A minibinder against a Roadblock/LAMTOR2 domain

The target is an archaeal Roadblock/LAMTOR2 domain-containing protein.

Target sequence: MSELSAIRIALDELRKTEHVLDAALVSRGGMFIMGGTPKEVHRETFAAMSAIIFGAAETTSSELREHLVKVRVELAEQIVFLIGVGPKHLIAIITDLEADEEMIVQKSKGLIPKVELML

Starting binder: MNPYIEAAKAAIRFNKKVLKKAKEKGDKERYKIVARDLENAREVLIRLQKVYGDDEDISEYLSQ

Modelled complex:
């Protein structure tokens, strides 16, 4: 099984998780790599702005001399999680308000070794 | 005016300011992190220009 297939399978598993609406693998430079976003969202703009938000959070948290774990953007009916998966990538996960955050973080971390091998 | 392009420009300006402060304080670890964040923000700006067909001269955002 190719490493790209392994990444796609793990991402699809995350996208099928209860309360997860969609998930996208994105470079920290704003490139959409794979996965999905809601229909009404321009995919490339979503990837770009996710990278901007994550980078700003990382720069800000570095003043506290801490490592960024995740960014949680809570909307009225949805949550957007931005989680780093290696030094060059992040995953954007869109959920409803009832999602199991700990499970989502754990599944996202499982992507790191696969992403580092391929990307 | 494209608000996504303006957001990427703002991110670059922000990272430049933080990078300068990190250099002045000799904070090598922070400098490395923020330098990477700055380069990523520059990539975002370039990608957004392509997405929206924007031909603006962005040289000031790509230089120190």
């Amino acid at each position: 099984m190719s490493e790209l297939s392994a990444i796609r399978i793990a991402l699809d598993e995350l996208r099928k998780t209860e309360h997860v609406l969609d998930a996208a693998l994105v470079s920290r430079g704003g490139m959409f790599i794979m996965g999905g976003t809601p229909k009404e969202v321009h995919r490339e703009t979503f990837a770009a702005m996710s990278a901007i938000i994550f980078g700003a959070a990382e720069t800000t948290s570095s003043e506290l001399r801490e490592h960024l774990v995740k960014v949680r953007v809570e909307l009225a009916e949805q949550i957007v999680f931005l989680i780093g998966v290696g030094p060059k990538h992040l995953i954007a996960i869109i959920t409803d308000l009832e999602a199991d955050e700990e499970m989502i973080v754990q599944k996202s971390k499982g992507l790191i070794p696969k992403v580092e091998l391929m990307l | 005016m494209n608000p996504y392009i303006e957001a990427a420009k703002a991110a670059i300006r922000f990272n430049k300011k933080v990078l300068k402060k990190a250099k002045e304080k000799g904070d090598k670890e922070r400098y490395k992190i923020v330098a990477r964040d700055l380069e990523n923000a520059r990539e975002v700006l370039i990608r957004l220009q392509k997405v929206y067909g924007d031909d603006e001269d962005i040289s000031e955002y790509l230089s120190q």

Every structure and every shift in binding described here comes from computation, not measurement.

1. Once valine 44 to tryptophan and valine 51 to asparagine are in the binder, predicted affinity is far lower. Val44 lies against the target's Gly29, Ala48 and Ile52, and Val51 against its Glu44, but the mutant cannot be placed reliably. Tryptophan is probably too bulky for this spot, although either substitution could be responsible. The starting design remains the running best.

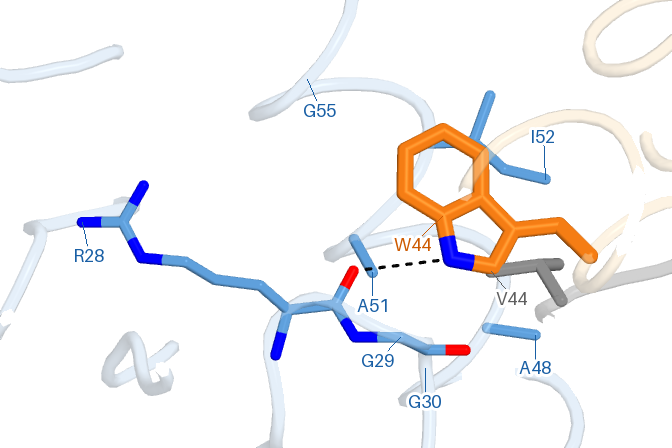
Binder valine 44 (gray) to tryptophan (orange), with target residues including Gly29, Ala48 and Ile52 in blue. Throughout, dashed lines are the polar contacts of just the one model drawn; the text counts only contacts that most of the models share.

2. Upon changing asparagine 15 to alanine and leucine 48 to asparagine, the complex is predicted to form far less readily. In the running best, Asn15 hydrogen-bonds to target Thr59 and Leu48 rests on target Ala48. The mutant has no dependable binding geometry, perhaps because it gives up polar and nonpolar contacts together.

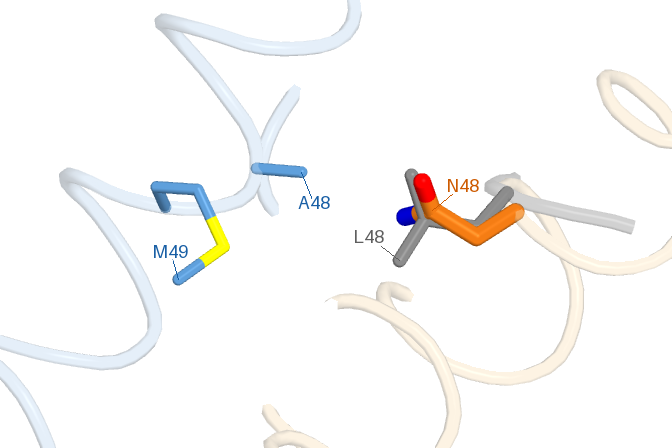
Leucine 48 to asparagine, with target Ala48 and Met49.

3. The arginine 30 to glutamine mutant is predicted to be better able to bind the target. Gln30 keeps arginine's packing and hydrogen bond with target Ser62, and replaces the salt bridge to target Glu63 with a hydrogen bond. Binder Val18 now reaches Glu63 too, while binder Lys25 comes near the like-charged target Arg65. A shorter, neutral side chain may let this end of the interface settle more closely. Gln30 is carried forward.

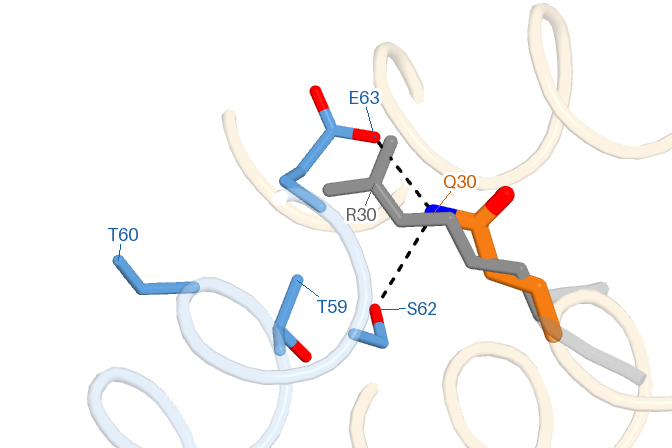
Arginine 30 to glutamine, with target Thr59, Thr60, Ser62 and Glu63.

4. Alanine 8 to lysine and leucine 48 to arginine in the binder: predicted to bind far more poorly than the running best. Ala8 only grazes target Ile52, whereas Leu48 sits against target Ala48. No convincing complex emerges for the mutant, plausibly because long, charged side chains are costly to bury against nonpolar surface.

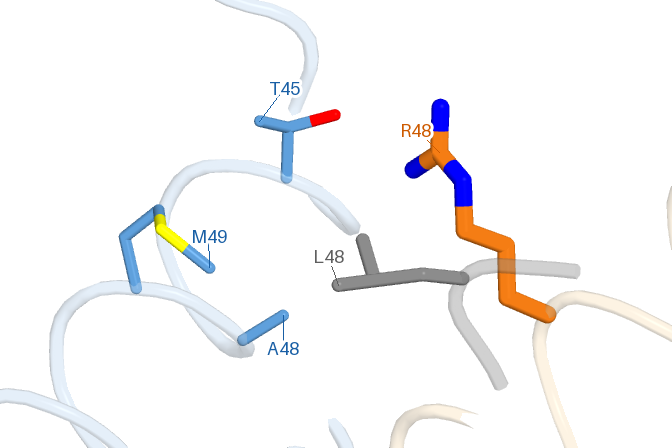
Leucine 48 to arginine, overlaid on the earlier design's pose, with target Thr45, Ala48 and Met49.

5. Carrying asparagine 15 to arginine and glutamate 43 to arginine, the binder is expected to bind worse than the running best. Arg15 trades the hydrogen bond to target Thr59 for one to the backbone of target Ile52, and lies along the target's Gly55 and Thr59. Arg43 touches target Gly29 as glutamate does. The lost Thr59 bond or the added positive charge may explain the decline.

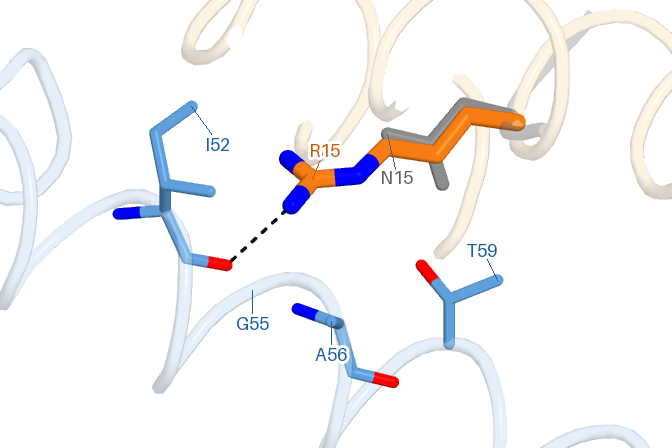
Asparagine 15 to arginine, with target Ile52, Gly55, Ala56 and Thr59.

6. Once alanine 11 to isoleucine and glutamine 30 to threonine are in the sequence, computed affinity is lower. Ile11 keeps contact with target Ile52 and adds target Ala56. Thr30 loses the hydrogen bonds to the target's Ser62 and Glu63, and only brushes Ser62. Threonine seems too short here, though crowding by Ile11 cannot be excluded.

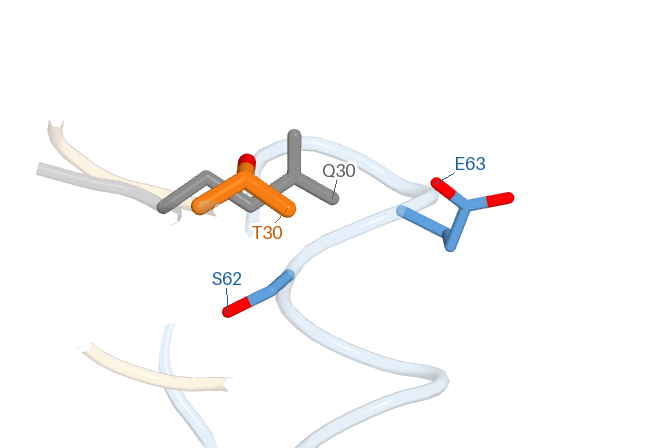
Glutamine 30 to threonine, with target Ser62 and Glu63.

7. Upon changing arginine 36 to glutamate and arginine 47 to methionine, the modelled complex forms less readily. Arg36 makes a salt bridge with target Glu58 despite lying near target Arg28, while Glu36 finds no lasting partner. Met47 keeps contact with target Gly30 but exchanges target Met31 for target Ala48. The salt bridge may be worth more than relief from the neighboring positive charge.

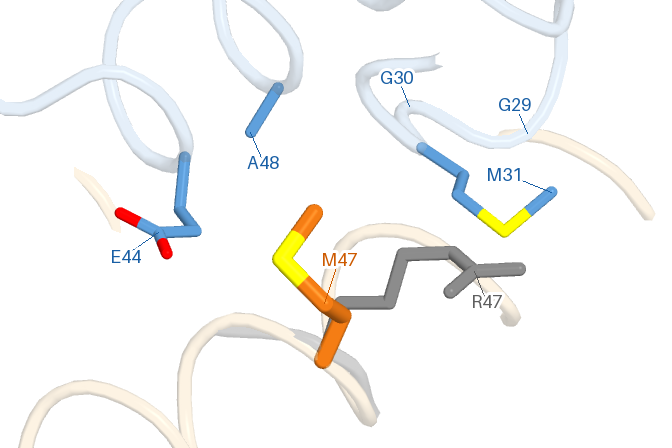
Arginine 47 to methionine, with target Gly30, Met31 and Ala48.

8. The asparagine 40 to threonine substitution is predicted to leave the binder far less able to bind. Asn40 fits against Arg28 and Gly29 in a target loop, and this substitution alone leaves the complex without a reliable arrangement. Threonine branches close to the backbone, which may spoil that fit or weaken the binder's second helix.

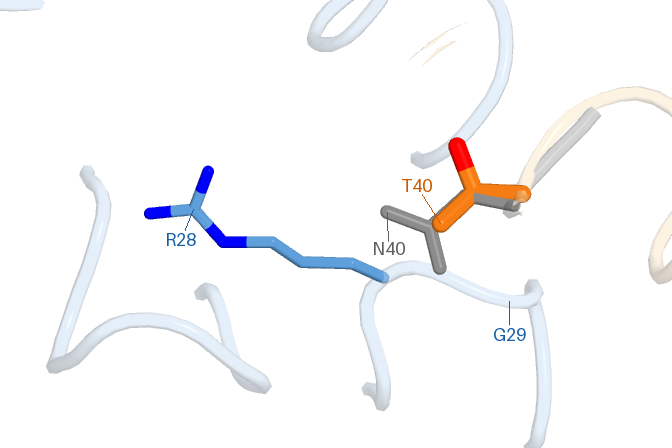
Asparagine 40 to threonine, with target Arg28 and Gly29.

9. Arginine 36 to glutamine and tyrosine 52 to glutamine in the binder: a poorer predicted binder than the running best. Gln36 loses the salt bridge to target Glu58 and makes no steady contact. Gln52 only skims target Thr45, to which tyrosine hydrogen-bonds. Either loss could matter, as neither is tested alone.

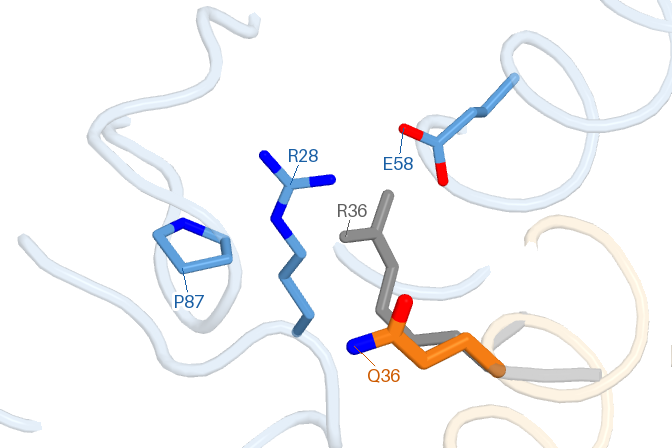
Arginine 36 to glutamine, with target Arg28, Glu58 and Pro87.

10. Carrying glutamate 43 to serine and arginine 47 to tyrosine, the binder is predicted to bind worse than the running best. The shorter Ser43 scarcely reaches target Gly29, and Tyr47 leaves the target's Gly30 and Met31 for its Glu44. Both substitutions reduce contact with the same target loop, a plausible cause of the decline.

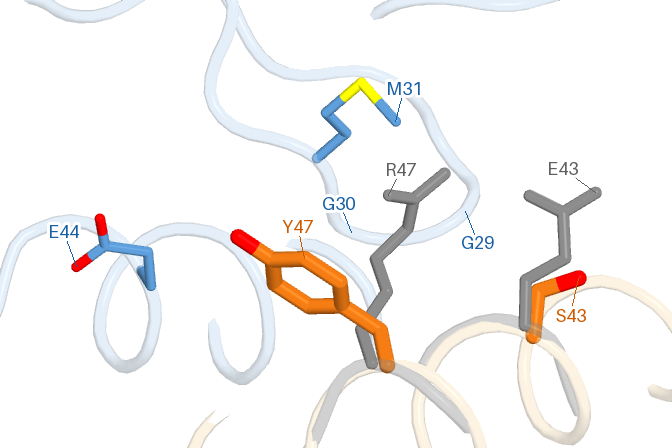
Arginine 47 to tyrosine and glutamate 43 to serine, with target Gly29, Gly30, Met31 and Glu44.

11. Once phenylalanine 14 to glutamine and aspartate 37 to methionine are in the sequence, predicted affinity is about unchanged. Gln14 loses contact with target Thr59. Met37 still lies against the target's Gly55 and Glu58, shedding both aspartate's repulsion with Glu58 and its hydrogen bonds to Thr59. Binder Gln30, Ile33 and Val34 also lose their links to target Glu63, Glu58 and Thr59, respectively. Removing the charge conflict may offset these losses. The running best stays as it is.

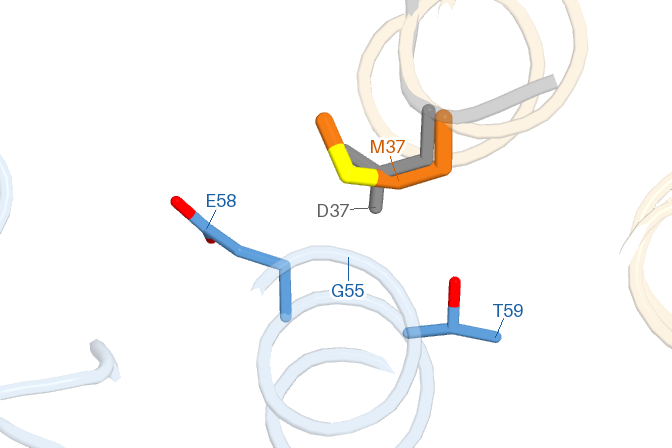
Aspartate 37 to methionine, with target Gly55, Glu58 and Thr59.

12. Upon changing valine 34 to asparagine and leucine 48 to glutamine, the complex is expected to form far less readily. Amides replace nonpolar side chains that meet target Thr59 and Ala48, and the mutant has no well-defined placement. Every polar replacement of binder Leu48 has fared this way, suggesting a need for hydrophobic packing, although each comes with another substitution.

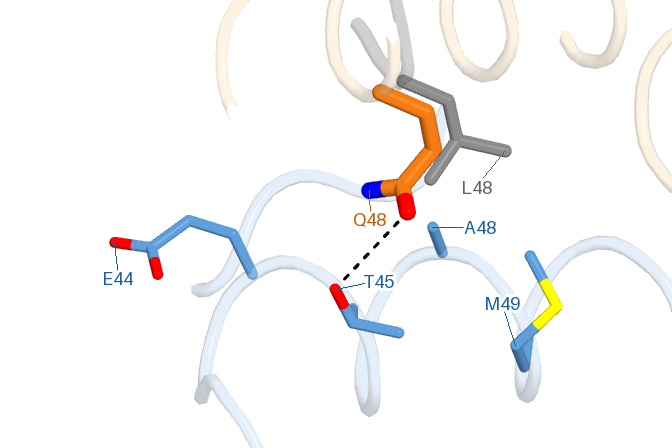
Leucine 48 to glutamine, with target Glu44, Thr45, Ala48 and Met49.

13. The mutant with aspartate 37 to asparagine and valine 44 to threonine is predicted to be better able to bind. Asn37 turns the repulsion with target Glu58 into a hydrogen bond, still bonds to target Thr59, and gains a bond to the backbone of target Gly55. Thr44, similar in size to valine, stays against the target's Ala48 and Ile52 while hydrogen-bonding to its Gly29 backbone. Both seem to improve polar pairing with little change in shape, and their contributions cannot be separated. Both are carried forward.

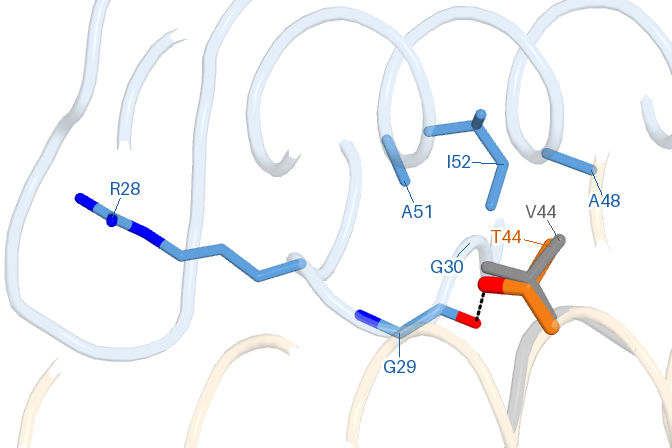
Valine 44 to threonine, with target Gly29, Ala48 and Ile52.

14. Valine 34 to isoleucine and glutamate 43 to methionine in the binder: expected to bind more poorly than the running best. Ile34 meets target Thr59 just as valine does, and Met43 rests on target Gly29, which Glu43 now only grazes. These contacts do not explain the decline.

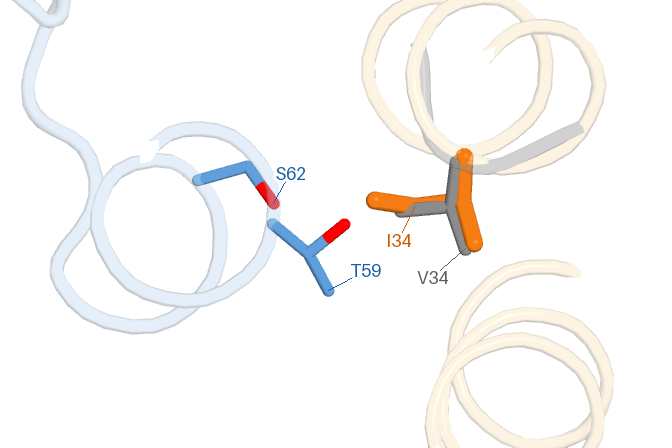
Valine 34 to isoleucine, with target Thr59 and Ser62.

15. Carrying asparagine 15 to serine and glutamine 30 to histidine, the binder is computed to bind worse than the running best. His30 preserves the hydrogen bonds to target Ser62 and Glu63 and adds packing against Glu63, while binder Ile33 gains contact with Ser62. Ser15 no longer holds target Thr59, which makes it the likelier cause.

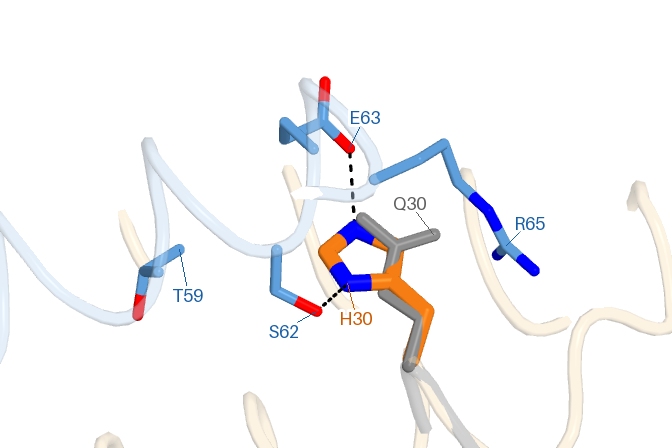
Glutamine 30 to histidine, with target Thr59, Ser62, Glu63 and Arg65.

16. Once alanine 7 to isoleucine and asparagine 37 to leucine are in the sequence, predicted affinity is far lower. Ile7 touches target Ile52 as well as target Met49. Leu37 lies against the target's Glu58 and Thr59 but loses all of asparagine's hydrogen bonds, and binder Ile33 and Val34 lose contact with those same residues. The missing bonds may be costly because, unlike in mutant 11, no repulsion is relieved in exchange. The bulk of Ile7 may also contribute.

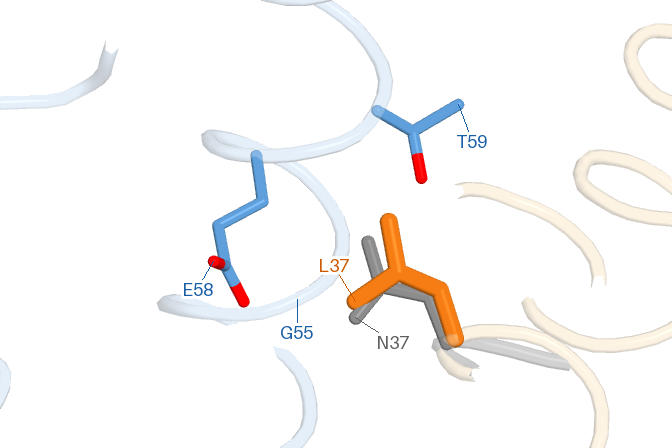
Asparagine 37 to leucine, with target Gly55, Glu58 and Thr59.

17. Upon changing asparagine 15 to glutamate and lysine 25 to arginine, the complex is predicted to form more readily. Glu15 keeps the hydrogen bond to target Thr59 and adds packing against it. Whereas Lys25 sits near the like-charged target Arg65, Arg25 forms a salt bridge with target Glu63. Binder Phe14 also gains contact with target Ala56. Either substitution could supply the improvement, and both are kept.

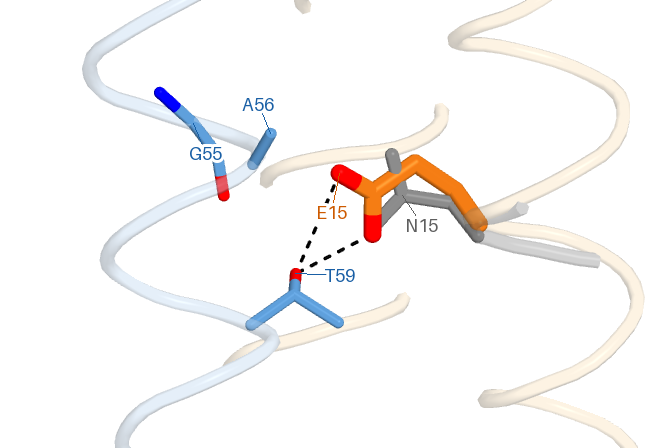
Asparagine 15 to glutamate, with target Gly55, Ala56 and Thr59.

Mutant 17 is the best design overall, differing from the start by Glu15, Arg25, Gln30, Asn37 and Thr44. Its interface is confidently modelled, and it is predicted to bind far better than the starting binder.

Final binder: MNPYIEAAKAAIRFEKKVLKKAKERGDKEQYKIVARNLENARETLIRLQKVYGDDEDISEYLSQ

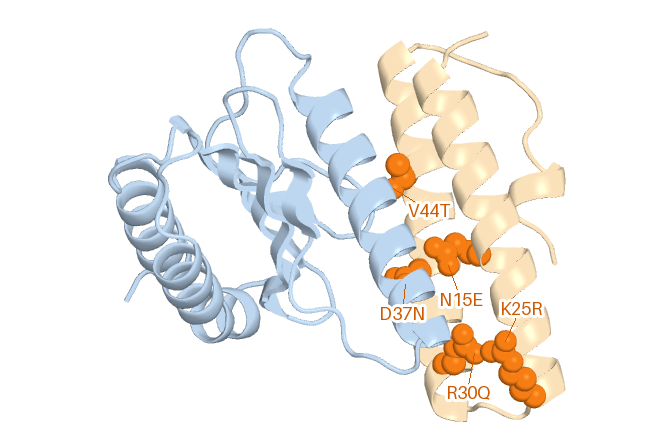
The final complex, with the target pale blue, the binder pale orange and side chains that differ from the start as orange spheres.

The predictions favor a binder that offers hydrogen bonds along the target helix from Gly55 to Glu63. That means neutral amides at binder positions 30 and 37, and a side chain at 15, such as glutamate or asparagine, that bonds to target Thr59. Binder Phe14, Val18 and Val34 supply nonpolar packing around that threonine. Salt bridges flank this region, from binder Lys21 and Arg25 to target Glu63, binder Asp27 to target Arg65, and binder Arg36 to target Glu58.

Toward the target's Ala48, Met49 and Ile52, the predictions favor keeping binder Ala7, Ala11 and the hydrophobic Leu48, with a compact threonine at 44. Binder Asn40 and Arg47 cover the target loop from Arg28 to Met31, and binder Tyr52 bonds to target Thr45. They disfavor threonine at binder position 40 and, on the weaker evidence of paired substitutions, polar or charged residues at 48, great bulk at 44, very short side chains at 15 or 30, loss of arginine at 36 or 47, and an acidic or purely nonpolar residue in place of Asn37.